Engineer: The target is large ribosomal subunit protein bL17: MRHKKRGRRLSRDTSHRQAMIKNMLVSLFKHERIETTVPRAKELRPVAEKVITLGKRGDLHARRQALSILNGDKEVVHKLFTDLAERNKDRQGGYTRILKTRFRYGDCAPMSFIELVERDATSAAE

The starting nanobody, numbered sequentially along the chain, is: EVQLVESGGGVVQPGGSLRLSCVASRILSSILAMAWYRQTPGNQRDWLATIWVEGDTFYADSVKGRFTVSRDNAKNTVYLQMNSLRPEDTALYYCRDVGSDYWGQGTLVTVSS

Backbone model:
């Protein structure tokens, strides 16, 4: 019996990919800069910017949405609403940037940093 | 517009305790979160603690275990219980409606022997 249709594998892969995006998003807001492949960074970017917009909105519904997206990480959501949103209050989008770096040894995957444009002052100095 | 009034500051010995109050002009249950900050001359305000409308609390590492934030919706008041006070806790203490630029006037806490 041959392998099953791609659809079931894609559905399971989609759930795994959604979980990976959530974990990367938590790491991005905690560390304000993470390394990942270029395709993953491009997938993460629109979600990260939506979540920062939730923090700027600053209401209870926005907090509940952010908690759902951020795996219930109350510390990251607190940082989002009390710090990250304030840093971006005057910015109309473009809260993140992608910096291409290198190809990964072995599989030659294109690598990048994705980072917050408005970062902690100590991080920005470097 | 929200008006916030802090009170309860004063002079206390090291190791002592104080309870600060912050009375809000708006129903507290309609405010997403309230936070406490402190400021020394020439420095930016430092975040200390946050209490969310649903009851979650968060603390800066510098005060964790010594300070407790709480709320009384019936009195429209948020409290900061400060225990084991040290000289470095001397500052002007502010409350804030998180997500807005509304601050109280501040209440002074002095910790000295």
């Amino acid at each position: 019996m041959r392998h099953k249709k791609r659809g079931r594998r894609l559905s399971r892969d989609t759930s795994h990919r959604q979980a990976m995006i959530k974990n990367m998003l938590v790491s991005l807001f905690k560390h304000e800069r993470i390394e990942t492949t270029v395709p993953r960074a491009k997938e993460l970017r629109p979600v990260a910017e939506k979540v920062i917009t939730l923090g700027k909105r600053g209401d209870l519904h926005a907090r509940r949405q952010a908690l759902s997206i951020l795996n219930g990480d109350k510390e990251v959501v607190h940082k989002l609403f009390t710090d990250l949103a304030e840093r971006n209050k005057d910015r109309q989008g473009g809260y993140t940037r992608i910096l291409k770096t290198r190809f990964r040894y072995g599989d030659c995957a294109p690598m990048s940093f994705i980072e917050l444009v408005e970062r902690d002052a100590t991080s920005a100095a470097e | 517009e929200v008006q916030l009034v802090e009170s309860g500051g004063g002079v206390v010995q090291p190791g002592g305790s104080l309870r600060l109050s912050c009375v809000a002009s708006r129903i507290l249950s309609s405010i997403l979160a309230m936070a406490w900050y402190r400021q020394t001359p020439g420095n930016q305000r430092d975040w200390l603690a946050t209490i969310w409308v649903e009851g979650d609390t968060f603390y800066a590492d510098s005060v964790k275990g010594r300070f407790t934030v709480s709320r009384d919706n019936a009195k429209n008041t948020v409290y900061l219980q400060m225990n084991s006070l040290r000289p470095e806790d001397t500052a002007l203490y502010y409350c804030r409606d998180v997500g807005s630029d509304y601050w109280g006037q501040g209440t002074l806490v002095t910790v000295s022997s």

Analyst: All structures and binding effects here are computed predictions, not measurements.

Engineer: The first trial makes L32I, E54Y and F58Q in the nanobody. What do the original residues touch?

Analyst: L32, in CDR1, rests against target G58, D59, L60 and F81. In CDR2, E54 touches target L60 and forms salt bridges with R63 and R64, while F58 lies against target K74, E75 and H78. The variant is inferior by the score, with no reliable pose. Losing the salt bridges and an aromatic ring may both matter.

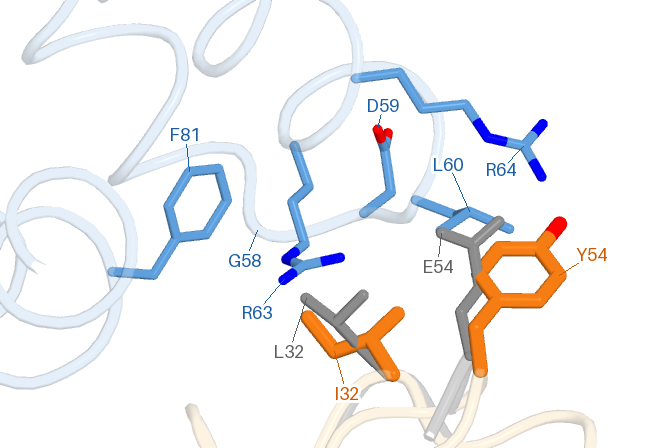
E54Y and L32I overlaid on the earlier pose near target L60, R63 and F81, with old side chains gray, new ones orange and target residues blue. Only one of the repeated predictions is pictured each time, with dashes for its possible hydrogen bonds; the text counts only contacts that most of the models share.

Engineer: The starting design remains the parent sequence, then. What about L32F, D56M and R96Y?

Analyst: Besides L32's packing, this involves salt bridges from D56 in CDR2 to target R63 and K74, and from R96 in CDR3 to target E86. Predicted affinity falls, and the binding geometry is uncertain. Two charges disappear as position 32 grows, so the cause is unclear.

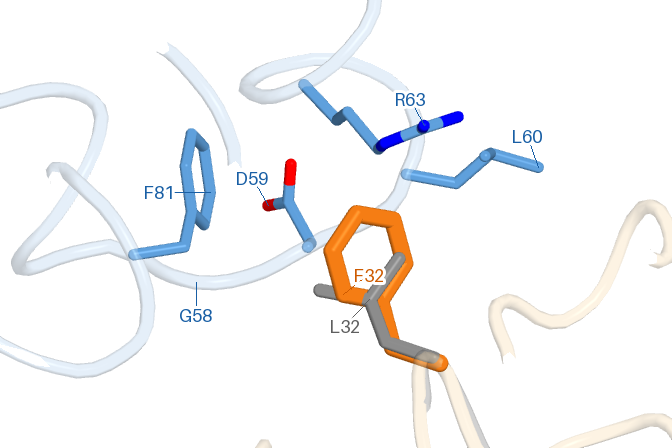
L32F overlaid on the earlier pose beside target G58, D59, L60 and F81.

Engineer: And W52I with E54D and R96E?

Analyst: W52, in CDR2, packs against target R63, H78 and F81, while E54 and R96 supply salt bridges. This one comes out behind in the prediction, without a dependable pose. Isoleucine offers less surface than tryptophan, and a glutamate at 96 could repel target E86.

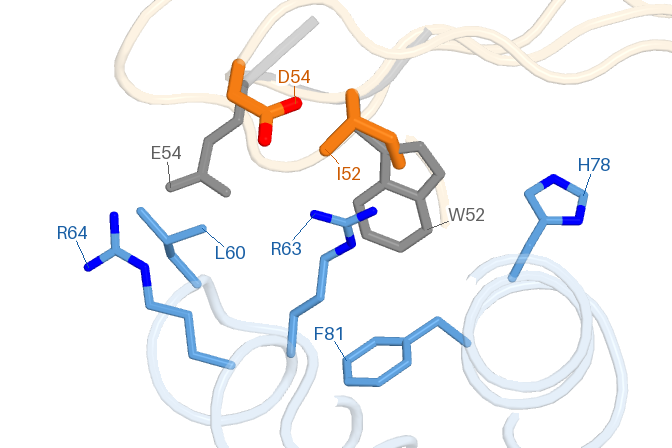
W52I and E54D overlaid on the earlier pose near target R63, R64, H78 and F81.

Engineer: Suppose the replacements are W52Q and E54I.

Analyst: They change the ring against target H78 and F81 and the acid facing target R63 and R64. The result is inferior by the score and cannot be placed with confidence. Glutamine probably covers the aromatic target residues poorly, and isoleucine cannot form salt bridges.

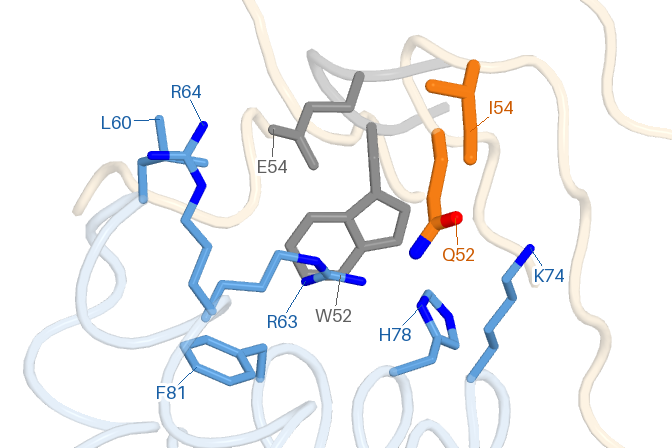
W52Q and E54I near target R63, R64, H78 and F81.

Engineer: What happens with A33L and V53S?

Analyst: A33, in CDR1, has no consistent target contact, and V53, in CDR2, only grazes target L60. Predicted affinity rises, making this the parent sequence. L33 now reaches target T82, while S53 still just brushes L60. The longer leucine plausibly fills a gap beside a target helix, though serine's share is not separable.

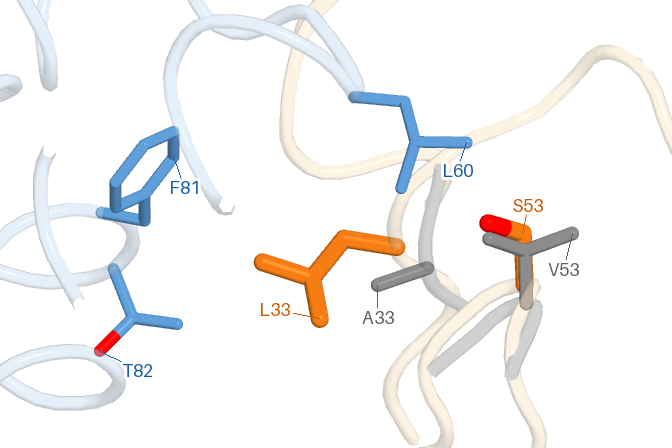
A33L and V53S with target L60, F81 and T82.

Engineer: From there, how do L33H and F58Y fare?

Analyst: L33 holds the new contact with target T82, and F58 covers target K74, E75 and H78. The pair comes out far behind in the prediction, with no trustworthy pose. Polar histidine may substitute badly for leucine's packing, but tyrosine's effect is not isolated.

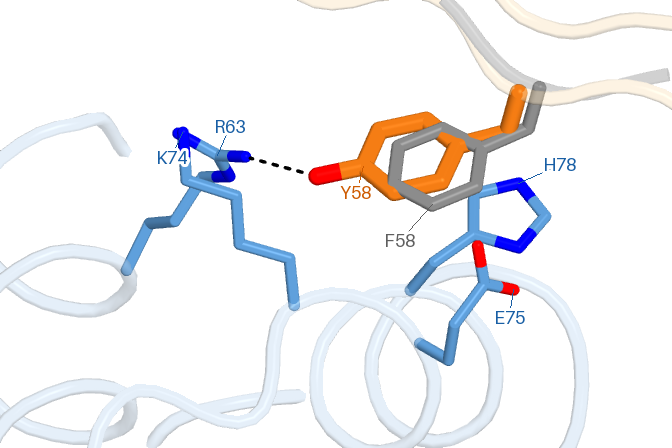
F58Y beside target R63, K74, E75 and H78.

Engineer: Next come W52D and F58Q.

Analyst: Both original rings touch target H78, with W52 also meeting R63 and F81, and F58 meeting K74 and E75. Predicted affinity falls sharply, and the pose is unresolved. Exchanging two aromatic rings for smaller polar groups probably strips away much of the packing.

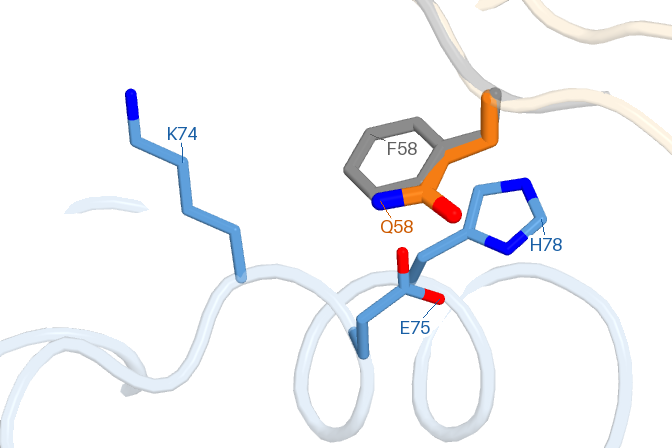
F58Q overlaid on the earlier pose beside target K74, E75 and H78.

Engineer: What about pairing E54Q with F58Y?

Analyst: E54 bridges to target R63 and R64, and F58 rests on the target helix carrying K74 and H78. By the score this is far inferior, and no convincing pose emerges. Glutamine keeps glutamate's size without its charge, which hints that the charge matters, although the added hydroxyl at 58 could contribute.

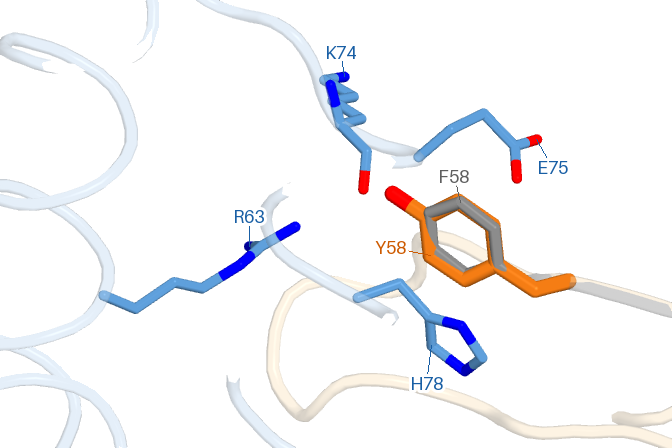
F58Y overlaid on the earlier pose near target R63, K74, E75 and H78.

Engineer: And L32T together with E54D?

Analyst: L32 spans target G58, D59, L60 and F81, and E54 reaches target L60, R63 and R64. The variant comes out behind in the prediction. T32 touches only D59, D54 keeps only the R63 salt bridge, and binder W52 loses target H78. Both new side chains are shorter and leave L60, which may explain the decline.

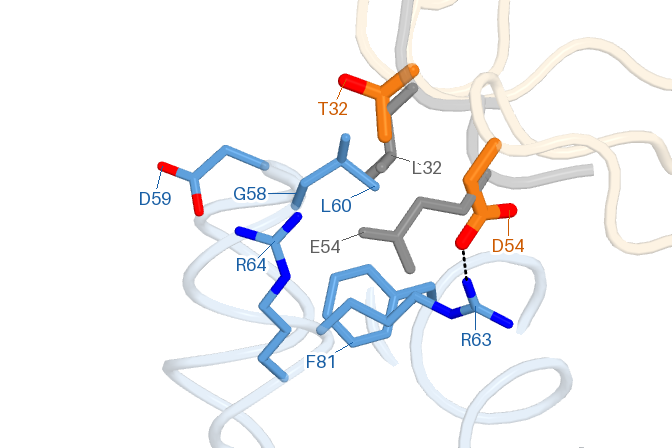
L32T and E54D with target D59, L60, R63, R64 and F81.

Engineer: What if E54D accompanies W52Y?

Analyst: W52 and E54 both meet target R63, with W52 also covering H78 and F81. Predicted affinity drops steeply, leaving the placement uncertain. Tyrosine is aromatic but may lack the breadth of tryptophan's two rings; the shorter acid could also play a part.

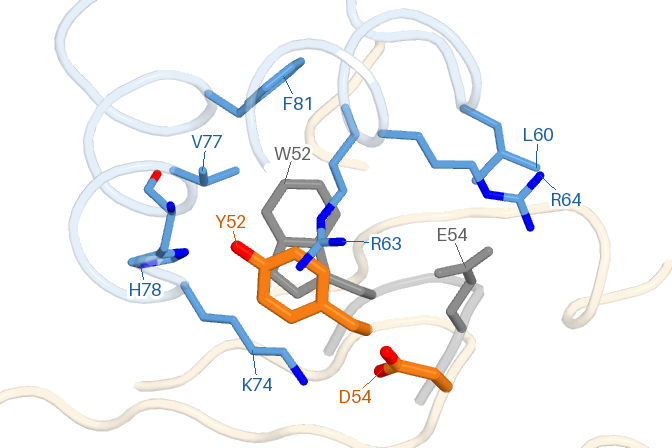
W52Y and E54D near target R63, R64, H78 and F81.

Engineer: In CDR3, what do V98R, G99L and D101S do?

Analyst: V98 touches target T82, G99 has no stable contact, and D101 sits near the like-charged target E86. This design is superior by the score and becomes the parent sequence. R98 hydrogen-bonds to the backbone of target G55, K56 and F81, and packs against G58 and F81. L99 rests on target E86, while S101 makes no lasting contact. Arginine's reach to backbone carbonyls, leucine's added surface and relief of repulsion could all help.

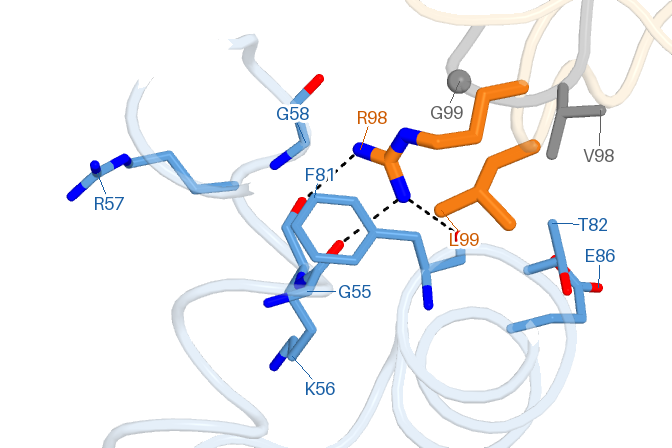
V98R and G99L with target G55, K56, F81, T82 and E86.

Engineer: Now take E54D, D56V and F58Y.

Analyst: E54 pairs with target R63 and R64, D56 pairs with target R63 and K74, and F58 touches target K74, E75 and H78. The combination comes out ahead in the prediction and is carried forward. D54 retains L60 and the R63 salt bridge, V56 packs against R63, and Y58 lies on K74 and V77.

Elsewhere, binder Y37 gains a hydrogen bond to target H78, W47 gains target E75, and W52 gains target L60 but leaves H78. Binder L32 loses target F81, and R98 loses target G58. The interface seems to settle differently, trading some salt bridges for packing. E54D and F58Y both appeared in earlier losing variants, so their value may depend on V56 or the altered CDR3.

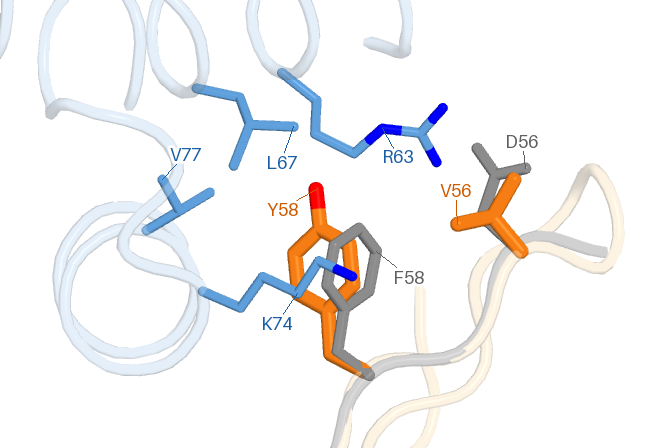
F58Y and D56V near target R63, L67, K74 and V77, with the old binder overlaid on the new pose.

Engineer: On that parent sequence, what about L33D and R98Q?

Analyst: L33 packs against target T82, and R98 bonds to the backbone of target G55, K56 and F81. The variant is much inferior by the score, with no credible pose. Aspartate puts charge at a packing site, and glutamine is probably too short to reproduce arginine's bonds.

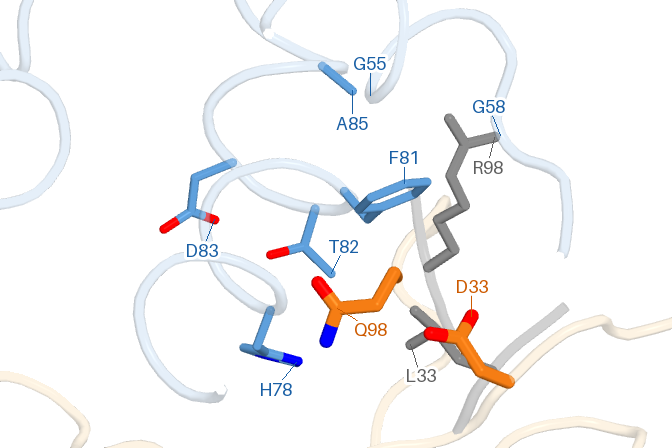
R98Q and L33D overlaid on the earlier pose near target G55, F81 and T82.

Engineer: And L32N with R98L?

Analyst: L32 now covers target G58, D59 and L60, while R98 supplies those backbone bonds. Predicted affinity falls a long way, and the arrangement is uncertain. A leucine side chain cannot donate hydrogen bonds, and asparagine likely suits target L60 poorly.

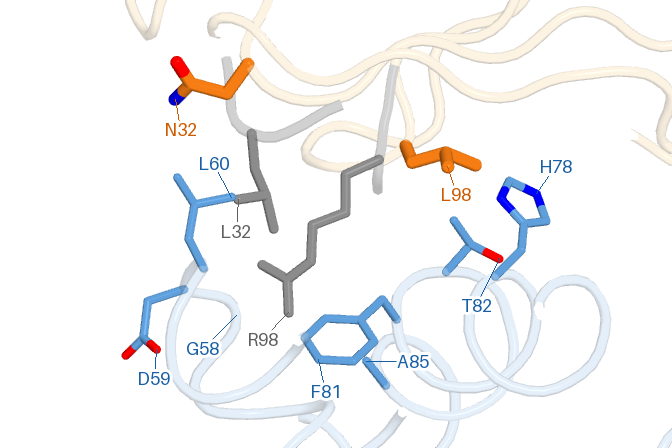
R98L and L32N overlaid on the earlier pose near target G58, D59, L60 and F81.

Engineer: How does the set W52Y, S53I and Y58F do?

Analyst: In the parent sequence, W52 contacts target L60, R63, V77 and F81, S53 skims target L60, and Y58 meets target K74 and V77. The set lands far behind in the prediction, lacking a reliable pose. The smaller ring at 52 is a plausible cause, but the other replacements cannot be excluded.

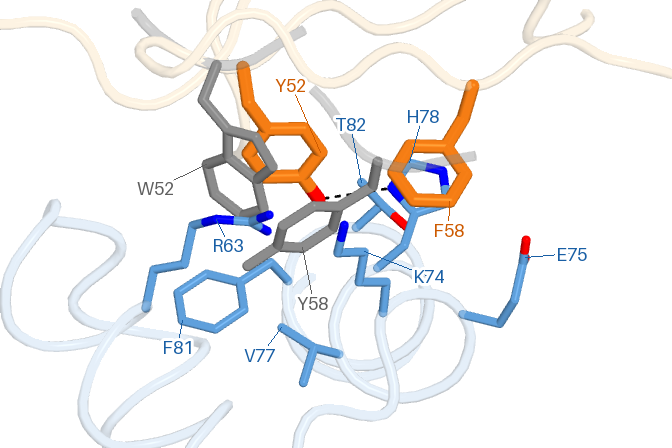
W52Y and Y58F near target R63, K74, V77 and F81.

Engineer: What do L33Q and W52E give?

Analyst: L33 sits against target T82, and W52 occupies the largely nonpolar patch of target L60, V77 and F81. The outcome is greatly inferior by the score, with the pose in doubt. Polar side chains presumably fit these sites badly, even with target R63 nearby as a possible partner for glutamate.

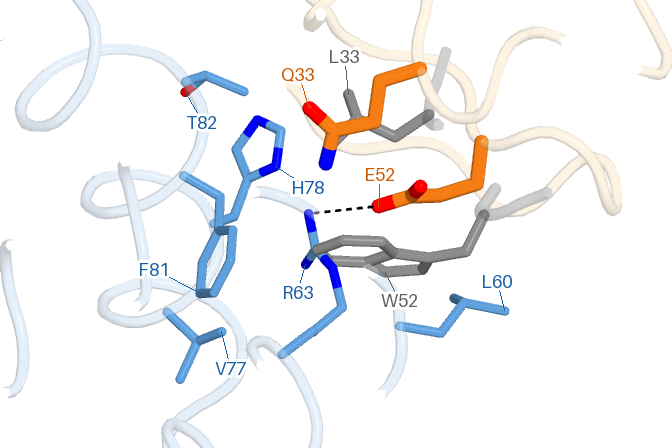
W52E and L33Q near target L60, R63, V77, F81 and T82.

Engineer: Consider W52Y with L99G and S100D.

Analyst: W52 fills that same patch, L99 rests on target A85 and E86, and S100 has no persistent contact. Predicted affinity falls heavily. Y52 keeps target L60 and R63 but loses V77 and F81, G99 hardly reaches E86, and D100 brings a negative charge near E86. Binder Y58 also loses target V77, and R98 loses its bond to target K56. Reduced packing and added repulsion probably combine.

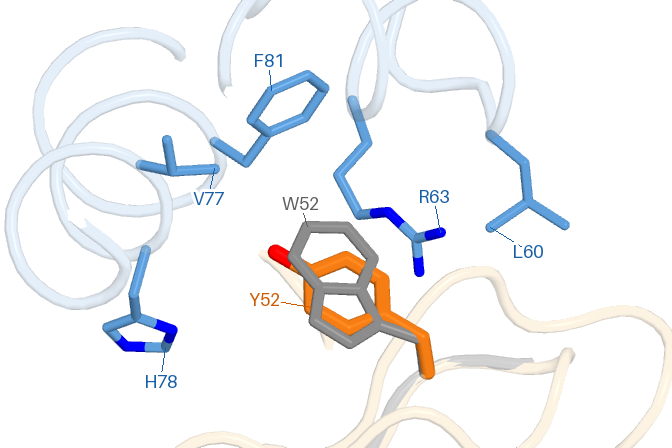
W52Y with target L60, R63, V77, H78 and F81.

Engineer: And W52Y with Y58W and L99R?

Analyst: W52 and Y58 share target V77, and L99 touches target A85 and E86. The prediction puts this far behind, without a well-defined pose. Whatever arginine might offer E86, or a larger ring might add at 58, apparently fails to compensate for the other changes.

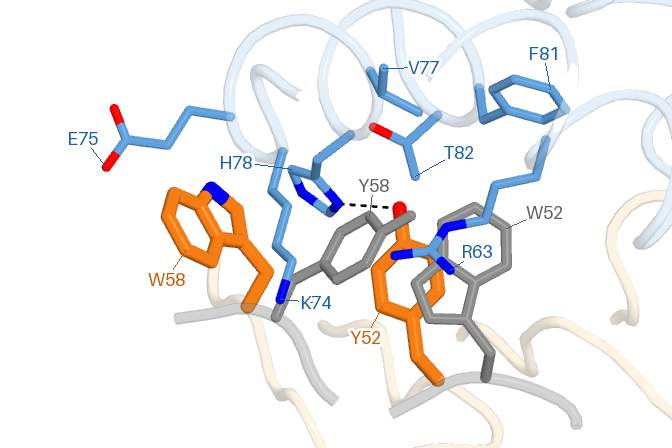
W52Y and Y58W near target R63, K74, V77 and F81.

Engineer: Which design is best overall?

Analyst: The one carrying A33L, V53S, E54D, D56V, F58Y, V98R, G99L and D101S. It is far superior to the start by the score, and its modelled interface is confident. Its sequence is: EVQLVESGGGVVQPGGSLRLSCVASRILSSILLMAWYRQTPGNQRDWLATIWSDGVTYYADSVKGRFTVSRDNAKNTVYLQMNSLRPEDTALYYCRDRLSSYWGQGTLVTVSS

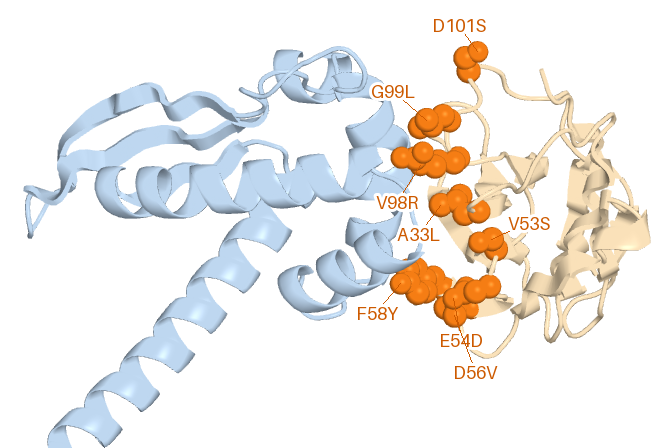
The whole final complex, with the target pale blue, the binder pale orange and side chains that differ from the start as orange spheres.

Engineer: What does this target want from a binder?

Analyst: The predictions favor broad packing on a mostly helical surface, supported by a few polar contacts, though no replacement was tried alone. Binder W52 covers target L60, R63, V77 and F81, and every variant replacing it fell behind. Leucines are favored at binder 32 against the target's G58 to L60 stretch, at 33 against target T82, and at 99 against target A85 and E86.

Binder 98 favors arginine, reaching the backbone of target G55, K56 and F81. Position 54 favors an acid facing target R63, while valine at 56 and tyrosine at 58 work in combination with aspartate there, packing on target R63, K74 and V77. Binder Y37, W47 and T50 hold target H78.

The predictions argue against shrinking W52, making the leucines polar or small, giving up R98, neutralizing position 54, or placing acids near target E86.